Nanobody design against immunity protein 51

The nanobody covers an acidic helix, a neighbouring nonpolar patch and nearby strands on its target, immunity protein 51 of a polymorphic toxin system from Erythrobacteraceae. All structures and outcomes here are computed, not measured.

Target sequence: MAQETELAGWFEASMNFDMENVRPFLEQVEANLSLGLNVDRLVKHTEATQLDTANGSAFQVTFDGEPVEVRYSAYLDDLDAPDLYFFVKSEVLADAIDAEMEAFCGKMGI

Starting nanobody: DVQLVESGGGLVQAGGSLRLSCAASGFTFSNYNMYWGRQAPGKGREWVSGISSSGDDIAYAKSVKGRFTISRDNAKNTLYLQMNNLKPEDTALYYCARRDIGPRSFTYWGQGTQVTVSS

In silico complex, binder last:
């Protein structure tokens, strides 16, 4: 419910990994989509996430030659495996990130 | 039962063209965004191109932009990929996929269709 009202008009790509997989995943997204992600910063954001993560990181990336607004957040309801969220102003970018998530899961056997 | 069946792959010389099709069944095709991915030998899978449910939003991976064209025909429940000016590095198993939303959701894809580009 909070996600729906806060991010009306944004498109969601979301995934769940053990914390150890967060950096390898973000590195794969950057390698394959060339978005200009600051992977180190996003990993630190994810590692510092608390149960009440009120603010995410907001930034722009480049996708298919166009700037796209992105909000990244992580959510923990236990501390083992964060839910990761990319909220983006491009529906197809959300799809591309989901595709990279599926490729990563297949590669890692998860 | 969701089914995605890819076809249209084959062996083609560099510079040639192929048109891939993906026949969808078991769900309301027009309600879903779709994408093509590929997996080259010894490499991980990669996203190639995506299209929104209405067809209004389209994007391409940098490596294929200007050469590949994604399209859909919602009346025929079919997704397409027109591939022009093929290069040996386009050699891969190509698959279509249906996007689901959620951090623990499952993406559906078929077995794929092989594209082999000879130099």
């Amino acid at each position: 419910m909070a996600q729906e009202t806060e991010l009306a008009g944004w498109f969601e790509a979301s995934m769940n990994f053990d914390m150890e997989n967060v950096r390898p995943f973000l590195e794969q997204v950057e390698a394959n989509l060339s978005l200009g992600l600051n992977v180190d910063r996003l990993v630190k954001h994810t590692e510092a996430t608390q149960l009440d993560t009120a603010n995410g990181s907001a930034f722009q990336v480049t996708f298919d030659g166009e700037p796209v607004e992105v909000r990244y957040s992580a959510y923990l309801d236990d501390l083992d495996a964060p839910d990761l969220y990319f909220f983006v102003k491009s529906e197809v970018l959300a799809d591309a990130i989901d595709a990279e998530m599926e490729a990563f899961c297949g590669k890692m056997g998860i | 039962d969701v089914q995605l069946v890819e076809s249209g792959g084959g062996l083609v010389q560099a510079g040639g063209s192929l048109r891939l099709s993906c026949a969808a069944s078991g769900f309301t095709f027009s309600n879903y965004n779709m994408y093509w991915g590929r997996q080259a030998p010894g490499k991980g899978r990669e996203w190639v191109s995506g299209i929104s449910s209405s067809g209004d939003d389209i994007a391409y991976a940098k490596s294929v932009k200007g050469r590949f064209t994604i399209s859909r025909d919602n009346a025929k429940n079919t997704l397409y990929l027109q591939m022009n000016n093929l290069k040996p590095e386009d050699t891969a198993l190509y698959y279509c996929a249906r996007r689901d939303i959620g951090p623990r959701s499952f993406t559906y894809w078929g077995q794929g269709t092989q594209v082999t580009v000879s130099s």

Numbering is sequential along each chain, and all replacements are in the binder. The target helix presents E91, D95, D98 and E102, while target L33, F63, A96 and A99 form the patch beneath binder W47. Each mutant is made from and compared with the parent, the best design so far.

1. Q: What do S52D in CDR2 and R104S in CDR3 do? A: They are predicted to weaken binding. In the parent, S52 grazes target E91 and V92, and R104 has no lasting contact. The mutant has no reliable placement, perhaps because both replacements add net negative charge to a binder facing an acidic surface.

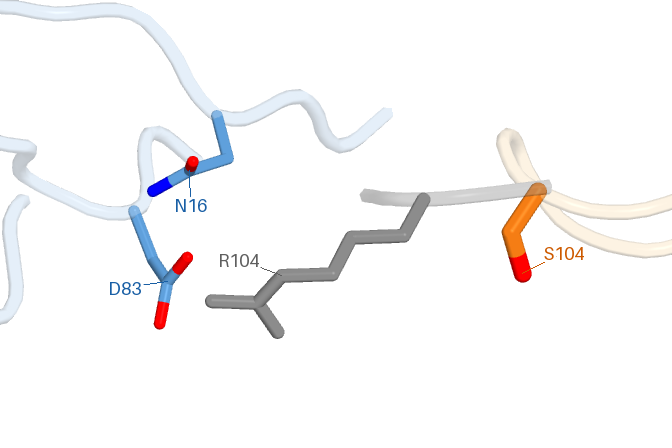
R104S near target N16 and D83, with the old side chain gray, the new one orange and target residues blue. Throughout, dashed lines are the polar contacts of just the one model drawn; the description keeps to bonds found in a majority of the models.

2. Q: How do I58A in CDR2 and P103R in CDR3 fare? A: The mutant scores below the parent. I58 lightly brushes target D64 and V92, and P103 rests on target S14. Alanine removes bulk and arginine replaces a rigid ring, but the resulting pose is uncertain and neither can be blamed alone.

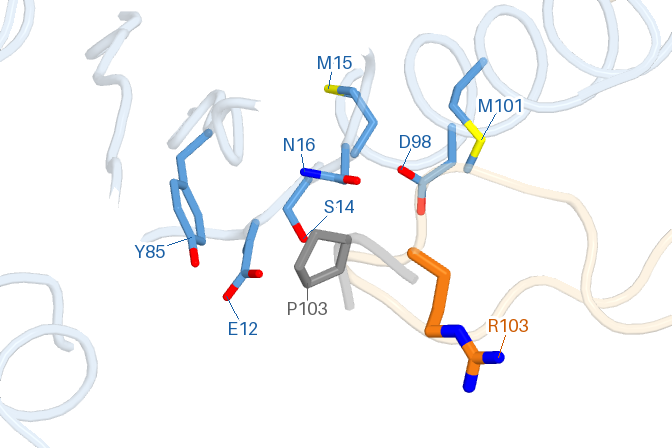
P103R overlaid on the parent's pose, near target E12, S14, Y85 and D98.

3. Q: What follows from N33D in CDR1 with D57S in CDR2? A: The pair is predicted to be deleterious. N33 hydrogen-bonds to target E91 and D95, and the mutant lacks a dependable pose. Placing aspartate against those two acids plausibly costs more than is gained by removing the like charge of D57 near target E91.

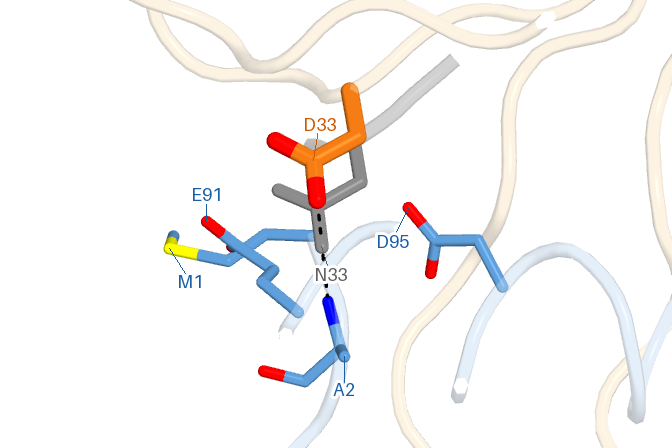
N33D beside target E91 and D95.

4. Q: What about D57I in CDR2 with F106K in CDR3? A: This combination is expected to reduce affinity. Isoleucine removes the acid near target E91, and lysine replaces a ring that only skims target E102. No clear binding mode emerges, and the contacts do not explain the loss.

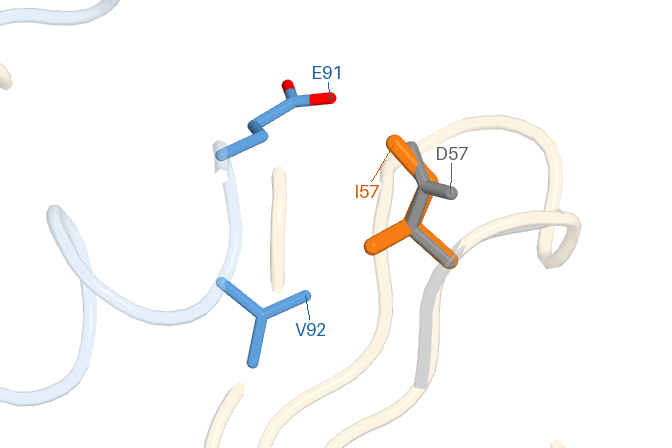
D57I overlaid on the parent's pose, near target E91 and V92.

5. Q: How do N33S in CDR1 and S105D in CDR3 affect the design? A: They are predicted to strengthen binding greatly, and both pass into the new parent. S33 keeps the hydrogen bond to target D95 and trades the one to target E91 for one to Q3. Binder Y35 now lies against target D95, and the S53 backbone bonds to target E91, suggesting that the smaller serine allows a closer fit. Binder D57 also escapes the like charge of target E91. There are apparent costs: D105 sits near acidic target D98, which loses its salt bridge with binder R99, and W47 loses a backbone bond to target E100. The contacts point to N33S, although its effect is not isolated.

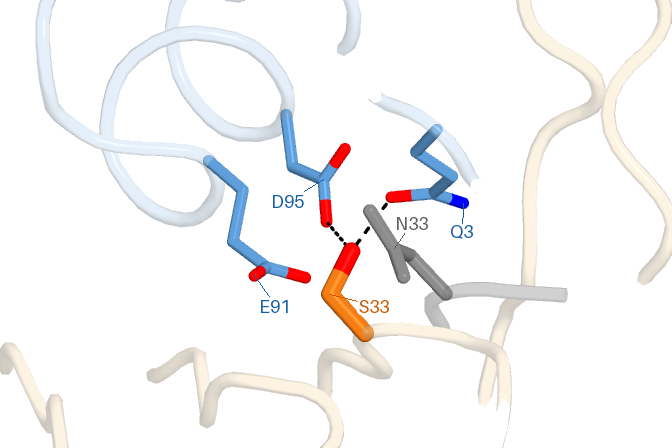
N33S beside target Q3, E91 and D95.

6. Q: What happens with R99K and T107K, both in CDR3? A: The mutant scores far below the parent. K99 still lies along the helix but loses arginine's salt bridge to target D95 and the hydrogen bonds to target Q3 and A94. K107 touches target E102 without threonine's hydrogen bond. Positive charge alone seems a poor substitute for well-placed bonding groups.

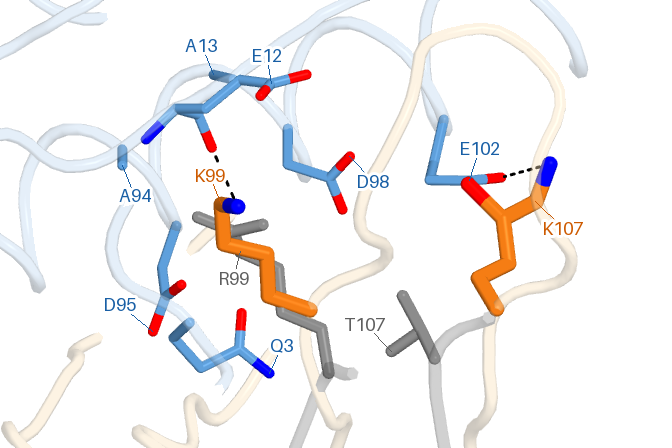
R99K and T107K among target E12, D95, D98 and E102.

7. Q: What is the effect of G102A and P103I in CDR3? A: They are predicted to be neutral, and the parent is retained. Position 102 has no steady contact before or after. Proline's faint touch on target S14 disappears while binder R104 settles there, so little appears to change overall.

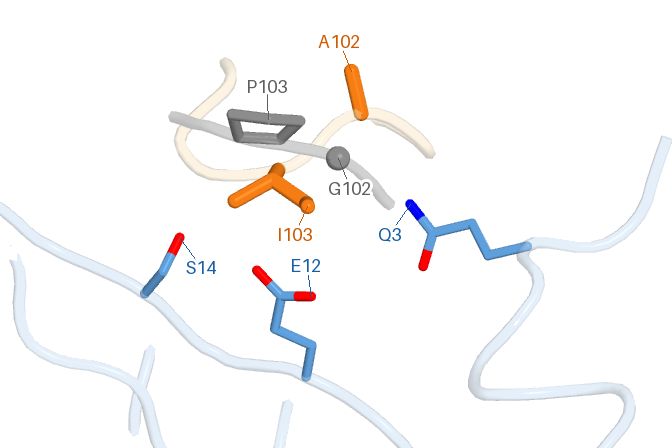
G102A and P103I near target Q3, E12 and S14.

8. Q: How do G50K and A59G in CDR2 turn out? A: They are predicted to be severely damaging. G50 sits just within reach of target V92, and A59 rests against target F63 and D64. The mutant cannot be placed reliably; lysine may lack room, while glycine removes a packing methyl group.

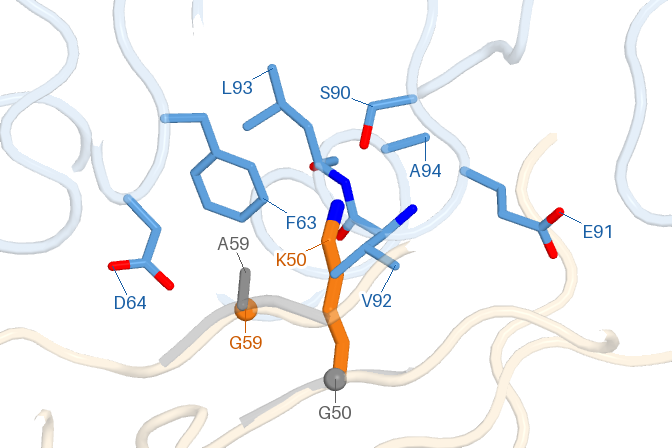
G50K and A59G overlaid on the parent's pose, near target F63, D64 and V92.

9. Q: What do R99Y and R104K do in CDR3? A: They are expected to reduce affinity sharply. R104 has no stable partner, whereas R99 pairs with target D95 and bonds to the target backbone. Tyrosine cannot form that salt bridge, making it the likelier reason that no convincing pose remains.

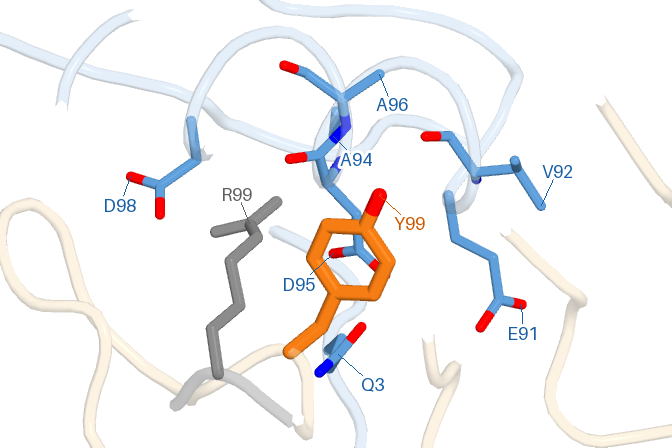
R99Y overlaid on the parent's pose, near target A94, D95 and D98.

10. Q: What results from S33N in CDR1 with R104S in CDR3? A: Binding is predicted to weaken greatly. S33 bonds to target Q3 and D95, and restoring the larger asparagine may undo that fit. The mutant's pose is uncertain, however, and losing arginine's charge could also contribute.

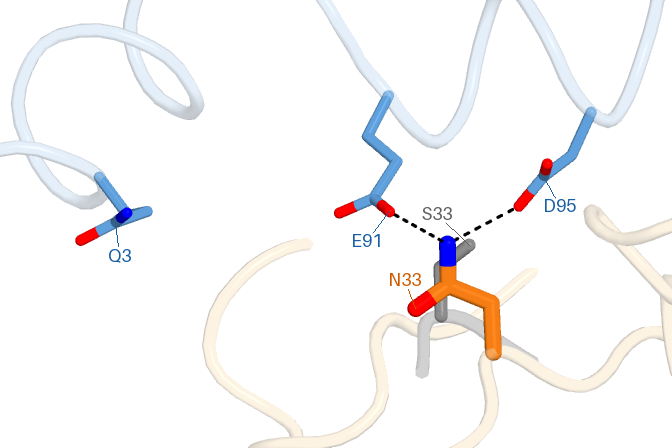
S33N beside target Q3, E91 and D95.

11. Q: How do S52D and R104S behave in the current parent? A: The mutant scores far below it. S52 now lies against target E91, so aspartate would put two acids side by side. Repulsion could explain the lack of a settled pose, though R104S again accompanies it.

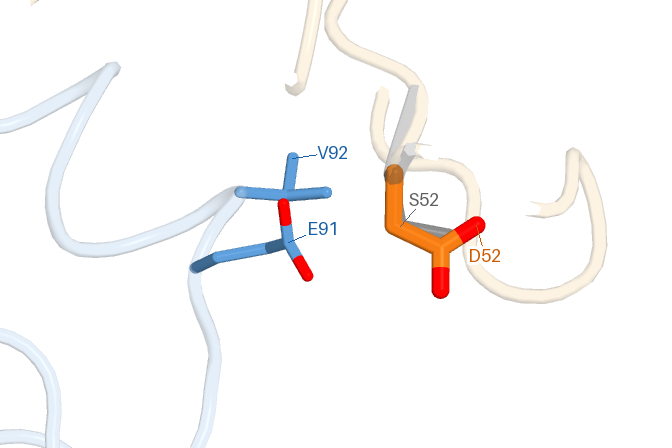
S52D overlaid on the parent's pose, near target E91 and V92.

12. Q: What about I58A in CDR2 with R104E in CDR3? A: The pair is predicted to be deleterious. Position 58 still grazes target D64, and position 104 still has no steady partner. Elsewhere, binder Y35 loses its packing against target D95, and Y60 its backbone bond to target D64, suggesting an indirect effect on how the binder sits.

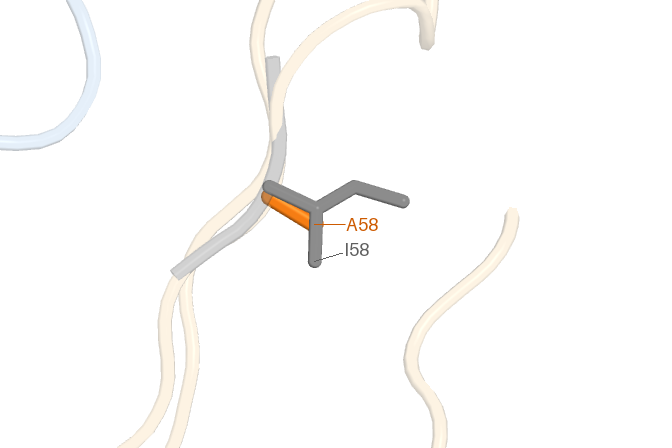
I58A, with no target residue near enough to draw.

13. Q: How do S33H in CDR1 and R104Y in CDR3 fare? A: They are predicted to be highly damaging. Serine fits among target Q3, E91 and D95, where a histidine ring may be too large. With no trustworthy pose for the mutant, the share due to tyrosine is unknown.

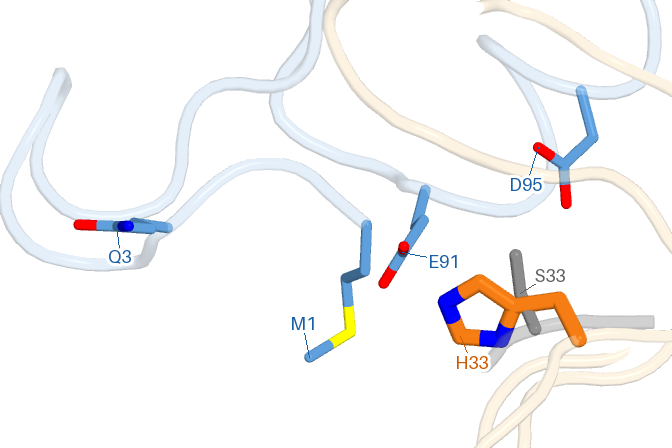
S33H near target M1, Q3, E91 and D95.

14. Q: What follows from G50E and S52L in CDR2? A: This mutant scores far below the parent. G50 and S52 are small residues next to target V92 and E91, respectively. Added bulk, with another acid near the helix, may be why the mutant finds no clear placement.

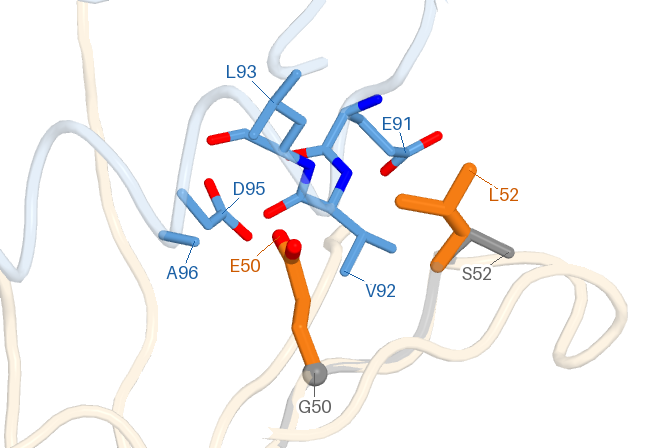
G50E and S52L overlaid on the parent's pose, near target E91, V92 and D95.

15. Q: What is the effect of N31F and Y32W in CDR1? A: They are expected to reduce affinity substantially. N31 brushes target M1, and Y32 leans on target Q3. Larger aromatic groups might crowd the target's amino terminus, but the mutant's pose is too uncertain to show this.

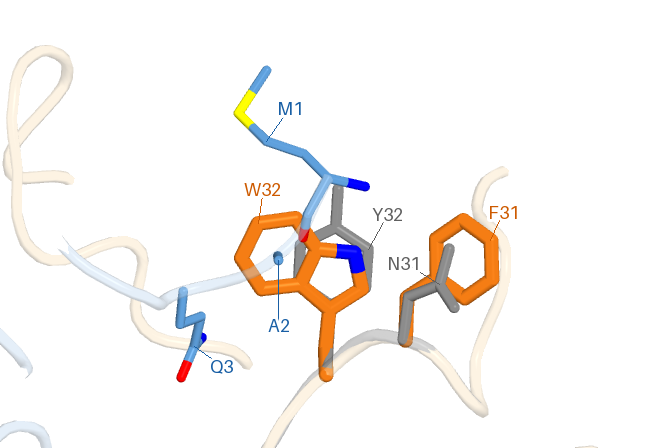
N31F and Y32W overlaid on the parent's pose, near target M1, A2 and Q3.

16. Q: What happens when Y32W is paired with R99H in CDR3? A: The combination is predicted to be strongly deleterious. Both original residues contact target Q3, and the mutant has no dependable pose. Histidine, shorter and mostly uncharged, probably cannot replace arginine's salt bridge to target D95, though tryptophan may share the blame.

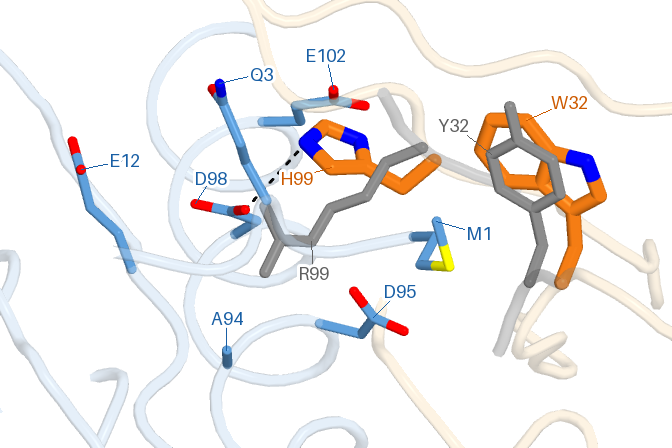
Y32W and R99H among target Q3, E12, D95 and D98.

17. Q: How do S33D in CDR1 and S53E in CDR2 turn out? A: They are predicted to weaken binding greatly. S33 hydrogen-bonds to target D95, and the S53 backbone to target E91. Two new carboxylates would probably repel these acids, consistent with the absence of a reliable pose.

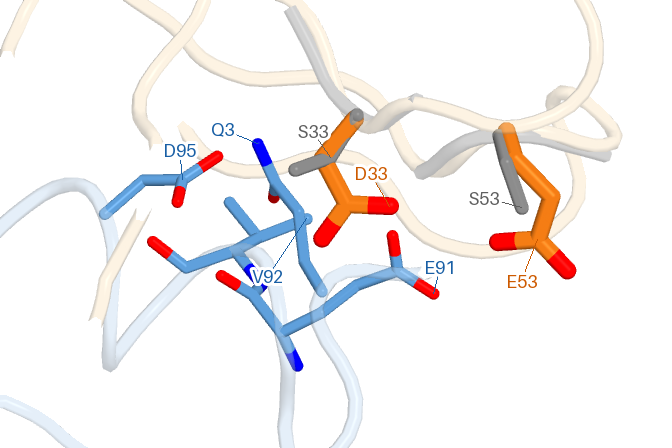
S33D and S53E overlaid on the parent's pose, near target E91 and D95.

18. Q: What do P103R and F106N do in CDR3? A: They are predicted to be beneficial, and both are kept. Where proline only grazes target S14, R103 bonds to it through the backbone, forms a salt bridge with target D83 and hydrogen-bonds to target Y85. Position 106 has no steady contact either way, so arginine is the likelier contributor. P103R also appears in mutant 2, with I58A and a different parent, so its value may depend on context.

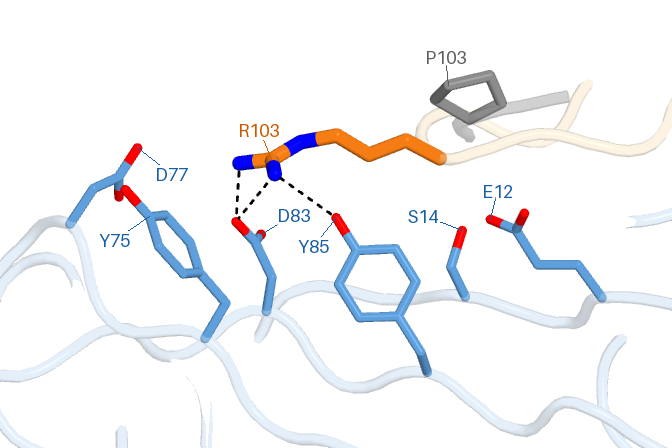
P103R near target S14, D83 and Y85.

The best design overall is mutant 18, carrying N33S, P103R, S105D and F106N. It scores far above the starting nanobody, and its interface is predicted with moderate confidence.

Final nanobody: DVQLVESGGGLVQAGGSLRLSCAASGFTFSNYSMYWGRQAPGKGREWVSGISSSGDDIAYAKSVKGRFTISRDNAKNTLYLQMNNLKPEDTALYYCARRDIGRRDNTYWGQGTQVTVSS

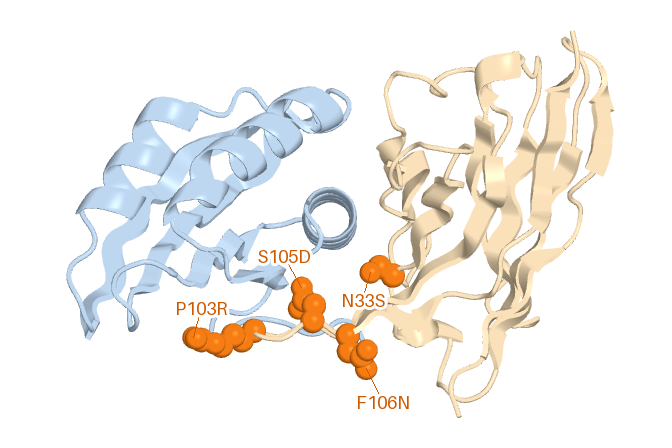
The final complex, with the target pale blue, the binder pale orange and side chains that differ from the start as orange spheres.

The predictions favor a binder that meets the acidic helix with small polar side chains: S33 at target D95, S53 at target E91, and T107 at target D98 and E102. They favor arginine at 99 and, in the final setting, at 103, reaching target D95 and D83, respectively. Aromatic Y35 and W47, neither of them varied, supply packing together with the small A59, while Y60 and K65 engage target D64.

Because replacements come in pairs, lessons about single positions remain inferences. The predictions argue against acids at binder positions 33, 52 and 53, extra bulk at 31 to 33, 50 and 52, trimming I58 or A59, and replacing R99, even with lysine.